An exposed β-strand is an awkward thing to grip. Its backbone already hydrogen-bonds to water, so a binder must replace those bonds while fitting around a mix of oily, polar and charged side chains. The site here, on mannose-6-phosphate isomerase, is such a strand and its neighboring loops. All structures and outcomes below are computed, and none comes from an assay.

Target sequence: MAELSQSIQIIPPAQLKVVSKPWGSETWLAYGEGMPYALKVIRLKAGTKTSLQYHQHKRETNFVYAGRIRFHFQKDPDGPVEQVELEAGTCIQVPPGRIHRVEALEDVILVESSTNHLDDVVRLSDDYKRPDGRISSEHGAPAPAGEKK

Starting 74-residue minibinder: SKEDMEELQRIIDLANEKGVEYEFWFENGKFFIKIDGKEFEVQGPFSLEGLSPDQQEVFYKLRSLLLKIIKRMQ

Predicted structure:
């Protein structure tokens, strides 16, 4: 990892960091050691959803830039997971420890800003692989595929 | 280039279809790919031992695109 530059940096699209996910992709705009925040563009394909998850320390803000989502979230500590449909222009602020999941009702673009915490996700369930052994609802996972890595 | 970004999108779509997760980034003048916890410098030596056939397909397509981008930067 390089030290943060003291010069203005203009980063061509081909040099931006990309992370592929089963539901789509993330483009990381600001990240890394010494950066005071993280900034990502998150693209979800219609009909997909992220894992049901929470962060131990990360506080994030997600702006729905394009598309419509069904947002699954634990509104209050120790409360039930609720759902709400949200349109483009909606802002979601997620404190640490709060369970959440984004379901794309159409192709979705989110812009996410957060505190810079790496390795801070705890996934509770994931439609794209077998649950990790935590107790989950009977209908929270897709039918299991064979054991694959 | 516009063509490179379109090819990247096709690789993203292929990876989504196959369930292949990967990362790539540019750091200190070099491109890197990470698949299944294994990190590869695009212009360096590599071994794909332990990666599935689908992971290997995505790796080769991604590496090919990144090599073209590197050539244009020169």
């Amino acid at each position: 990892m390089a030290e943060l530059s003291q010069s203005i940096q203009i980063i061509p699209p081909a040099q931006l960091k990309v992370v592929s996910k089963p539901w789509g992709s993330e483009t990381w705009l600001a990240y890394g050691e010494g950066m005071p925040y993280a900034l990502k563009v998150i693209r979800l394909k219609a009909g997909t959803k992220t894992s049901l998850q929470y962060h131990q320390h990360k506080r994030e803000t997600n702006f729905v830039y394009a598309g419509r989502i069904r947002f699954h979230f634990q509104k209050d500590p120790d409360g039930p997971v609720e759902q709400v449909e949200l349109e483009a222009g909606t802002c979601i602020q997620v404190p640490p420890g709060r369970i959440h999941r984004v379901e794309a009702l159409e192709d979705v673009i989110l812009v996410e800003s957060s505190t810079n915490h790496l390795d801070d996700v705890v996934r509770l369930s994931d439609d794209y692989k077998r649950p990790d052994g935590r107790i989950s609802s009977e209908h929270g996972a897709p039918a299991p595929a064979g054991e694959k890595k | 280039s516009k063509e490179d970004m379109e090819e990247l999108q096709r690789i993203i779509d292929l990876a989504n279809e196959k369930g292949v997760e990967y990362e790539f980034w540019f750091e200190n003048g070099k491109f890197f790919i990470k698949i299944d916890g294994k990190e590869f410098e695009v212009q360096g030596p590599f071994s794909l031992e332990g990666l599935s056939p689908d992971q290997q397909e995505v790796f080769y397509k991604l590496r090919s695109l990144l090599l073209k981008i590197i050539k244009r930067m020169q």

The binder's first strand pairs with the target's Val18 and Ser20, with helices adding contacts alongside. Each step changes the parent sequence, the best design so far, and is judged against it. Changes are dropped unless described as carried forward.

## Step 1: Tyr22Asn

The binder's Tyr22, in the first strand, shares a backbone hydrogen bond with the target's Ser20 and rests against it. Tyr22Asn is predicted to bind far more weakly. No reliable pose emerges, perhaps because asparagine is small and a poor strand former.

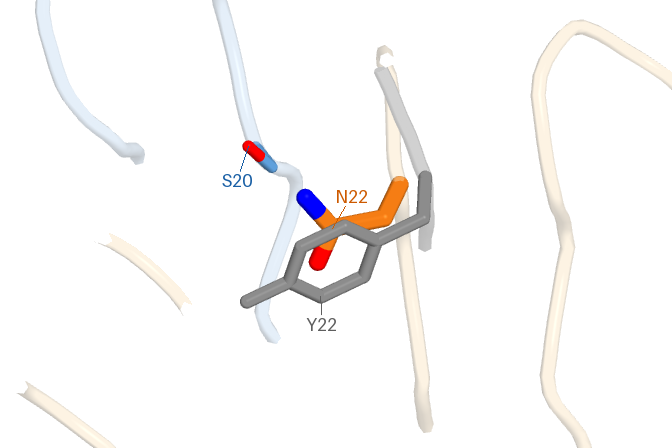
Tyr22Asn overlaid on the parent's pose by the target's Ser20, with the old side chain gray, the new one orange and target residues blue. Dashes in these pictures mark polar contacts in a single prediction; a bond that most other predictions lack is treated as absent in the text.

## Step 2: Ala15Gly, Glu21Asp, Asn28Lys, Ile69Ser

The binder's loop residue Glu21 touches the target's Pro22, and Ile69, in the second helix, meets the target's Ala14. Ala15 and Asn28 have no steady contacts. The combination ranks lower. Asp21 and Ser69 only graze the target, and the binder's Val20 loses its backbone bond to the target's Ser20. Shorter side chains may loosen the fit, but no change is isolated.

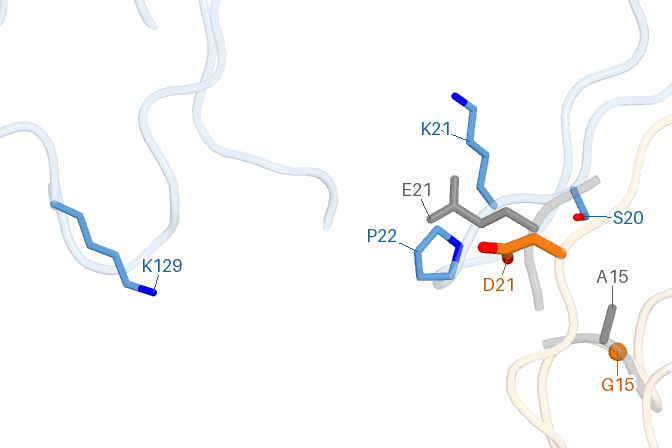
Glu21Asp and Ala15Gly with the target's Ser20, Lys21 and Pro22.

## Step 3: Glu21Arg, Tyr22Trp, Glu23Gln, Ile69Val

Three of these positions are familiar. The fourth, the binder's Glu23, sits in the first strand, forming a salt bridge with the target's Lys17 and leaning on its Val19. The set is computed to be strongly unfavorable. Its pose is uncertain, and removing two negative charges beside a lysine-bearing site is only one possible cause.

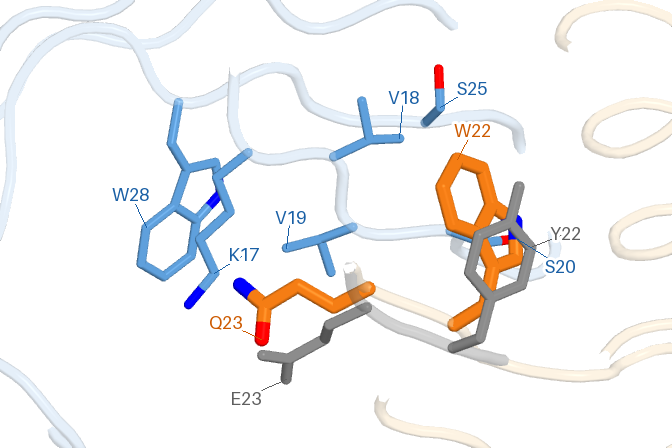
Tyr22Trp and Glu23Gln overlaid on the parent's pose near the target's Lys17, Val19 and Ser20.

## Step 4: Glu21Tyr, Tyr22His, Phe24Pro, Glu27Ala

Alongside the Glu21 and Tyr22 contacts, the binder's Phe24 pairs backbones with the target's Val18 and packs against it. Glu27 has no regular partner. This variant is predicted to bind much more weakly, and no dependable pose results. Proline lacks the backbone NH used in strand pairing, making it one suspect among four.

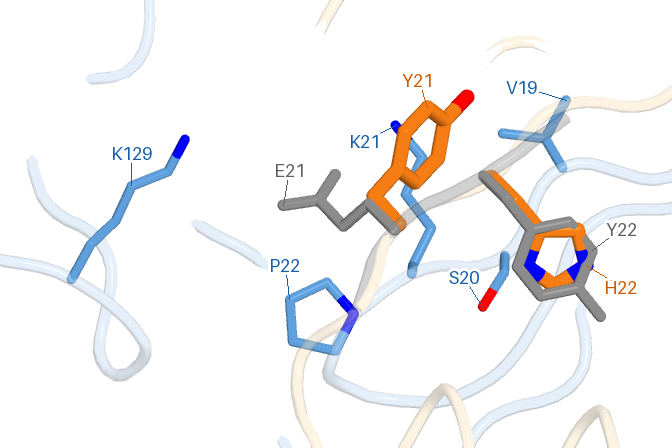
Tyr22His and Glu21Tyr overlaid on the parent's pose near the target's Ser20 and Pro22.

## Step 5: Asn16Val

From the first helix, the binder's Asn16 hydrogen-bonds to the backbone of the target's Lys21 and Gly24 and touches its Lys45. Asn16Val is predicted to weaken binding. Valine still fits against the target's Pro22, Gly24 and Lys45, but its side chain cannot hydrogen-bond, which probably explains the cost. The binder's Val20 also loses its backbone bond.

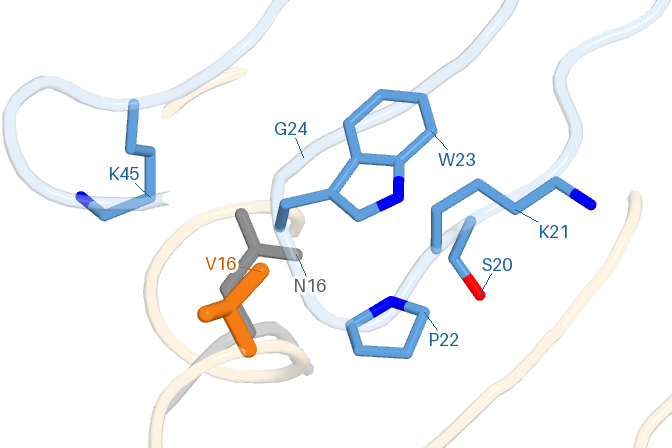
Asn16Val beside the target's Lys21, Pro22, Gly24 and Lys45.

## Step 6: Phe26Ile

The binder's Phe26, further along the first strand, lies against the target's Gln15. Phe26Ile ranks lower. Isoleucine keeps that contact and the binder's Met73 joins it, while the binder's Phe31 leaves the target's Ala14 and Gln15. A flat ring may simply fill this space better.

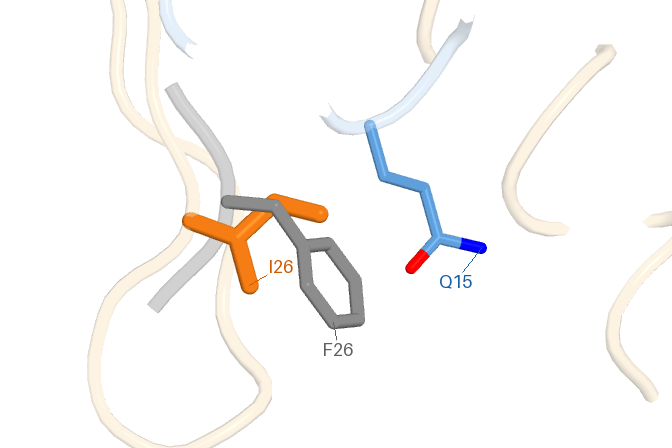
Phe26Ile next to the target's Gln15.

## Step 7: Met5Gln

Met5, in the binder's first helix, covers the target's Pro13 and Ala14. Met5Gln is predicted to be harmful. Glutamine finds no lasting contact, the pose shifts, and hydrogen bonds to the target's Gly24 and Ser20 disappear. An amide seems poorly suited to this nonpolar patch.

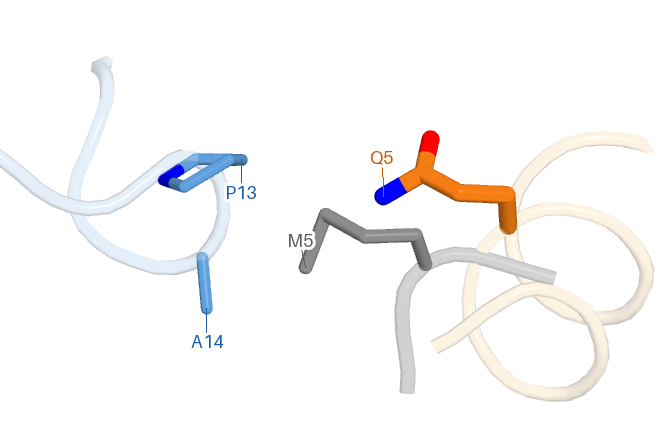
Met5Gln with the target's Pro13 and Ala14.

## Step 8: Glu23Lys

Glu23Lys reverses the binder charge that pairs with the target's Lys17. The change is computed to be highly unfavorable. The binder has no convincing pose, plausibly because attraction has turned into repulsion.

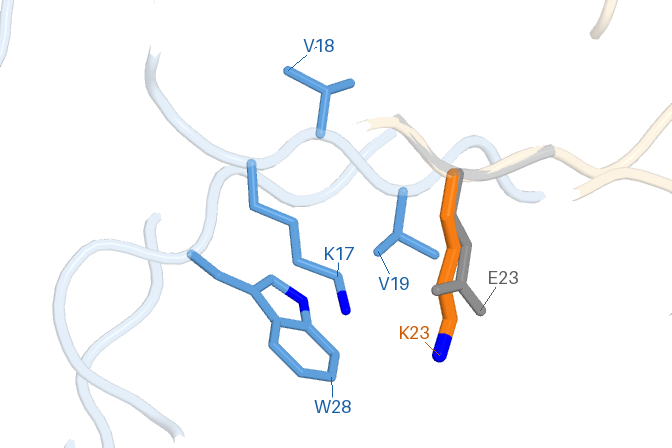
Glu23Lys overlaid on the parent's pose near the target's Lys17 and Val19.

## Step 9: Met73Leu

At the end of the binder's second helix, Met73 brushes the target's Gln15. Met73Leu is predicted to bind more weakly. Leucine brushes it too, while the binder's Asn16 loses its bond to the target's Gly24. The local contacts offer no clear explanation.

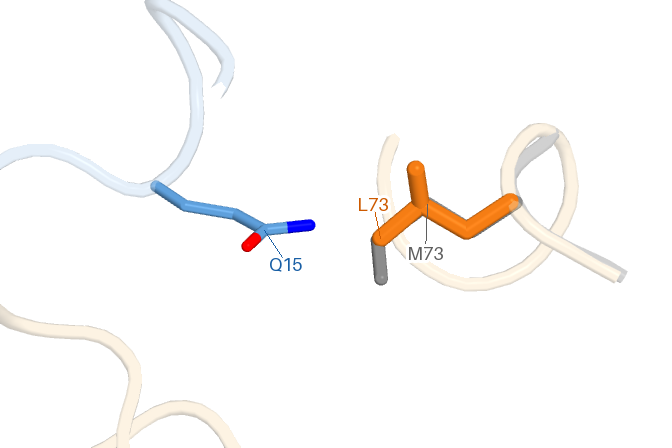
Met73Leu by the target's Gln15, with the parent overlaid on the new pose.

## Step 10: Phe24Leu

The binder's Phe24 meets the target's Val18 through both backbone and ring. Phe24Leu is predicted to strengthen binding and is carried forward. The backbone bond survives, although the side-chain packing goes. A smaller hydrophobic group may let the strands settle together more easily.

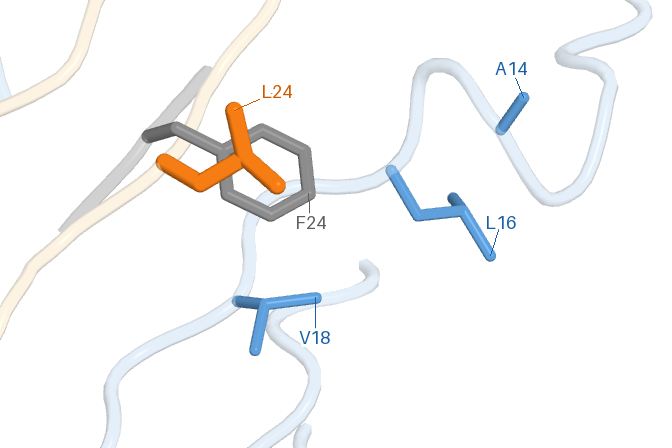
Phe24Leu near the target's Ala14, Leu16 and Val18.

## Step 11: Gly19Asn, Phe31Ala, Asp36Asn, Arg63Tyr

Of these binder residues, only Phe31, in the second strand, steadily touches the target, at Ala14 and Gln15. The group is computed to be favorable, and all four are carried forward. Ala31 gives up those contacts, and Asn19 grazes the target's Pro22 and Tyr128. The binder's Leu24 now packs against the target's Val18, and its Met73 against Gln15. This repacking may help, but no single change can take the credit.

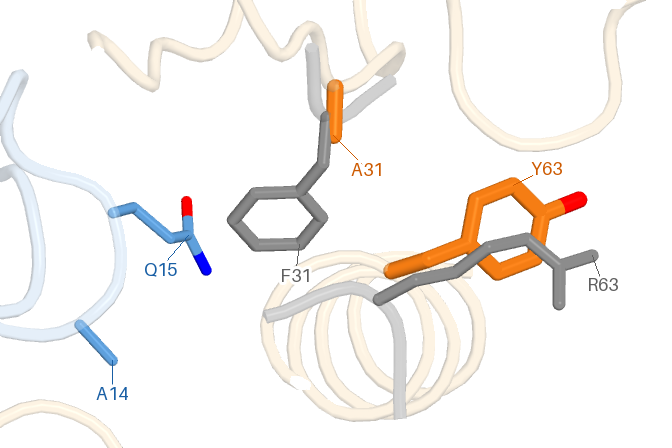
Phe31Ala and Arg63Tyr with the target's Ala14 and Gln15.

## Step 12: Glu23Phe

Glu23Phe puts a ring where the binder's acid meets the target's Lys17 and Val19. Binding is predicted to be far weaker, with no trustworthy pose. An oily surface apparently cannot stand in for the salt bridge.

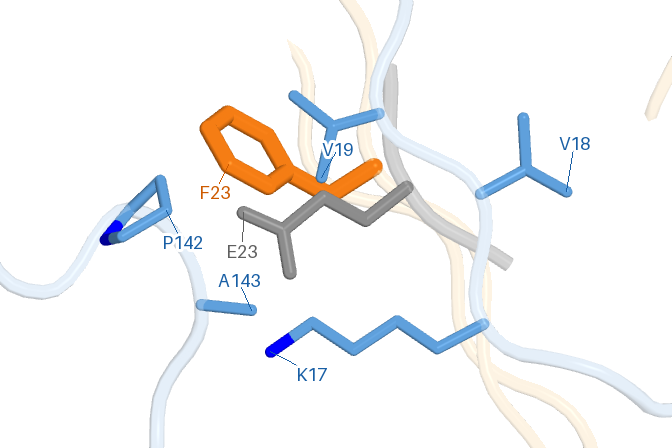
Glu23Phe near the target's Lys17 and Val19.

## Step 13: Tyr60Lys

Tyr60, in the binder's second helix, makes no steady target contact. Tyr60Lys is predicted to be harmless, ranking about level, and the parent sequence stays. Lysine also stays clear of the target, which probably explains the tolerance.

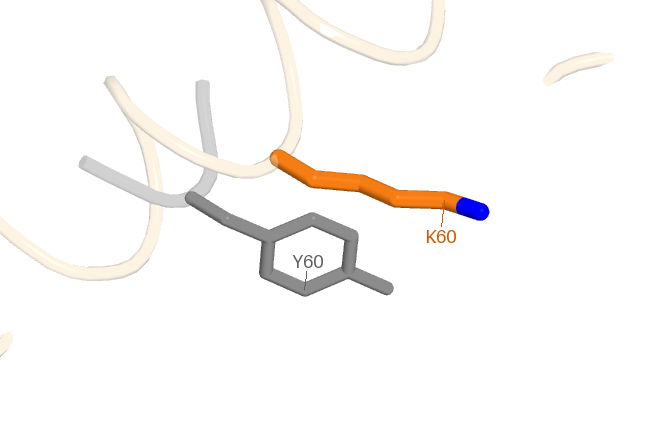
Tyr60Lys, with no target residue close enough to draw.

## Step 14: Glu23Arg

Glu23Arg swaps the binder's partner for the target's Lys17 for a long, positive side chain. It ranks far lower. Arginine reaches the target's Val19, Trp28 and Glu147 and bonds to the backbone of its Lys149, but also puts like charge near Lys17. The extra contacts seem unable to repay the lost charge pairing.

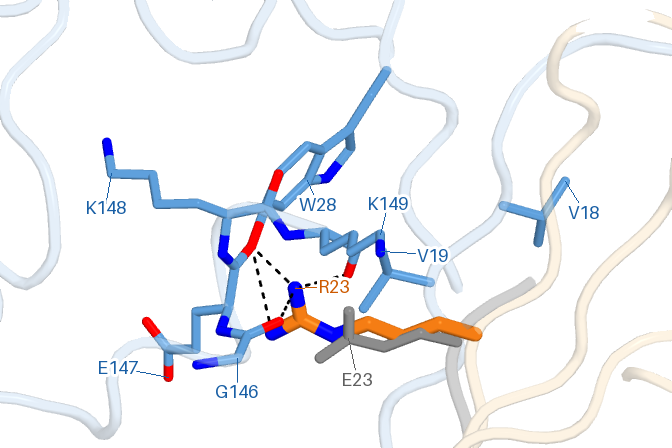
Glu23Arg among the target's Val19, Trp28, Glu147 and Lys149.

## Step 15: Tyr22Phe

Tyr22Phe removes the hydroxyl from the binder's ring at the target's Ser20. The variant is predicted to bind more tightly and becomes the parent sequence. Packing and backbone pairing persist, and the binder's Phe26 gains the target's Ala14. Considering Tyr22Asn too, the ring seems useful and the hydroxyl dispensable.

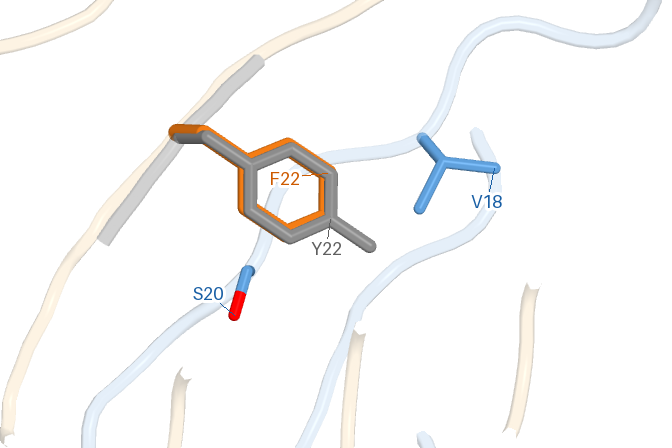
Tyr22Phe beside the target's Val18 and Ser20.

## Step 16: Met5Phe, Glu23Tyr, Leu24Met, Phe26Trp

These binder positions cover the target's Pro13 to Gln15 and Lys17 to Val19. Together the changes are predicted to be very harmful. The salt bridge vanishes, Phe5 and Trp26 miss the target's Ala14, and Met24 keeps only its backbone bond, though contacts form elsewhere. Losing the acid fits earlier steps, but all four could contribute.

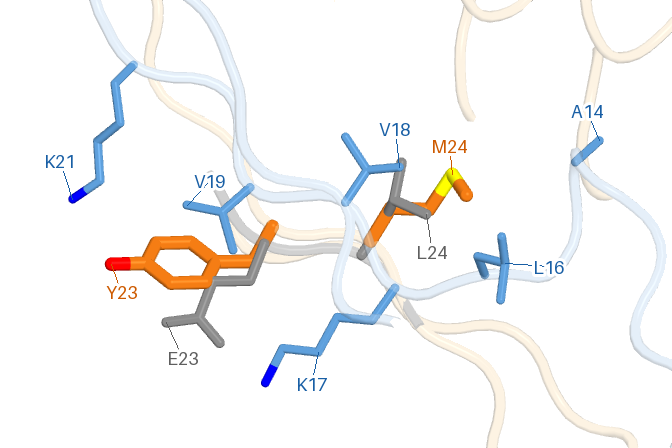
Glu23Tyr and Leu24Met along the target's Lys17, Val18 and Val19.

## Step 17: Asn19Ile, Glu21Asn, Phe22Met, Phe26Tyr

The binder's Asn19 grazes the target's Pro22, and Glu21 rests on it. The two binder rings sit against the target's Ser20 (Phe22) and its Ala14 and Gln15 (Phe26). This design ranks much lower. Its pose is too uncertain to show which change matters.

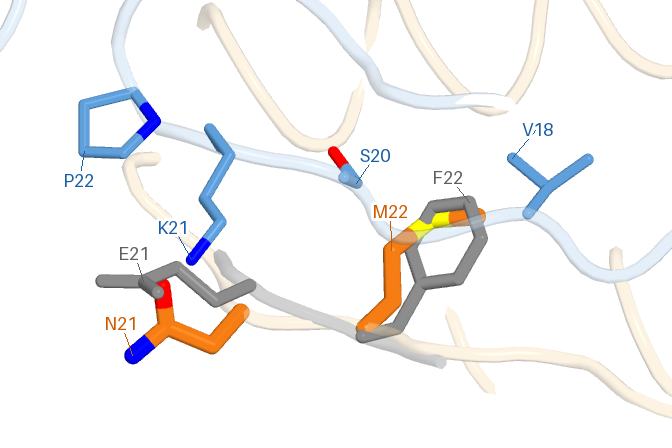
Glu21Asn and Phe22Met overlaid on the parent's pose near the target's Ser20 and Pro22.

## Step 18: Glu23Lys

Glu23Lys returns in the updated parent sequence, where the binder's glutamate still pairs with the target's Lys17. It is predicted to weaken binding, though less drastically than before. Lysine keeps the contact with the target's Val19, and backbone bonds to its Ser20 are gained. The missing salt bridge remains the likely cost.

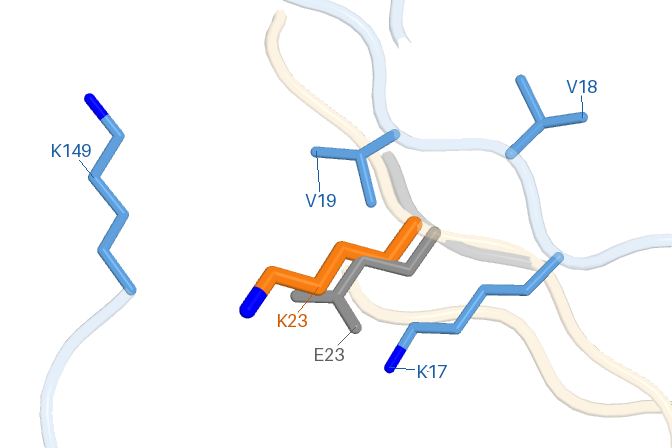
Glu23Lys near the target's Lys17 and Val19.

## What the target wants

The best design comes from step 15 and carries Gly19Asn, Tyr22Phe, Phe24Leu, Phe31Ala, Asp36Asn and Arg63Tyr. It is predicted to bind far more tightly than the start, with a confidently modelled interface.

Final sequence: SKEDMEELQRIIDLANEKNVEFELWFENGKAFIKINGKEFEVQGPFSLEGLSPDQQEVFYKLYSLLLKIIKRMQ

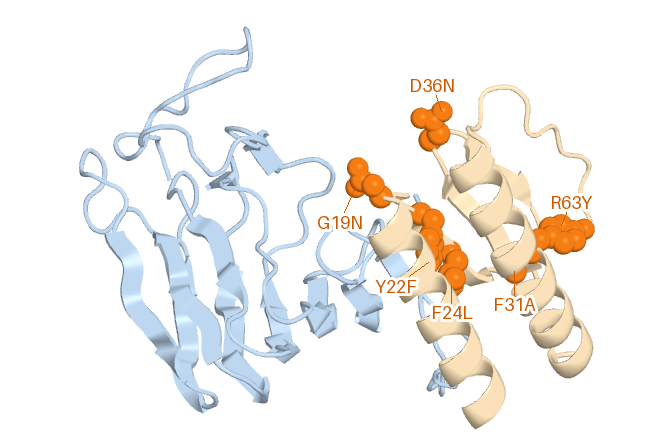
The final complex, with the target pale blue, the binder pale orange and side chains that differ from the start as orange spheres.

The predictions favor a binder strand that pairs with the target's Val18 and Ser20, with a plain aromatic ring at binder position 22, glutamate at 23 facing the target's Lys17, and leucine over phenylalanine at 24. Around this core, they favor the binder's Asn16 for hydrogen bonds to the target's loop backbone, Met5 on the target's Pro13 and Ala14, and Phe26 and Met73 against the target's Gln15.

They argue against a small polar residue at binder position 22, a polar one at 5, and losing the amide at 16. Most consistently, they disfavor positive or aromatic side chains at 23: every variant lacking that glutamate ranks lower, even when it gains other contacts.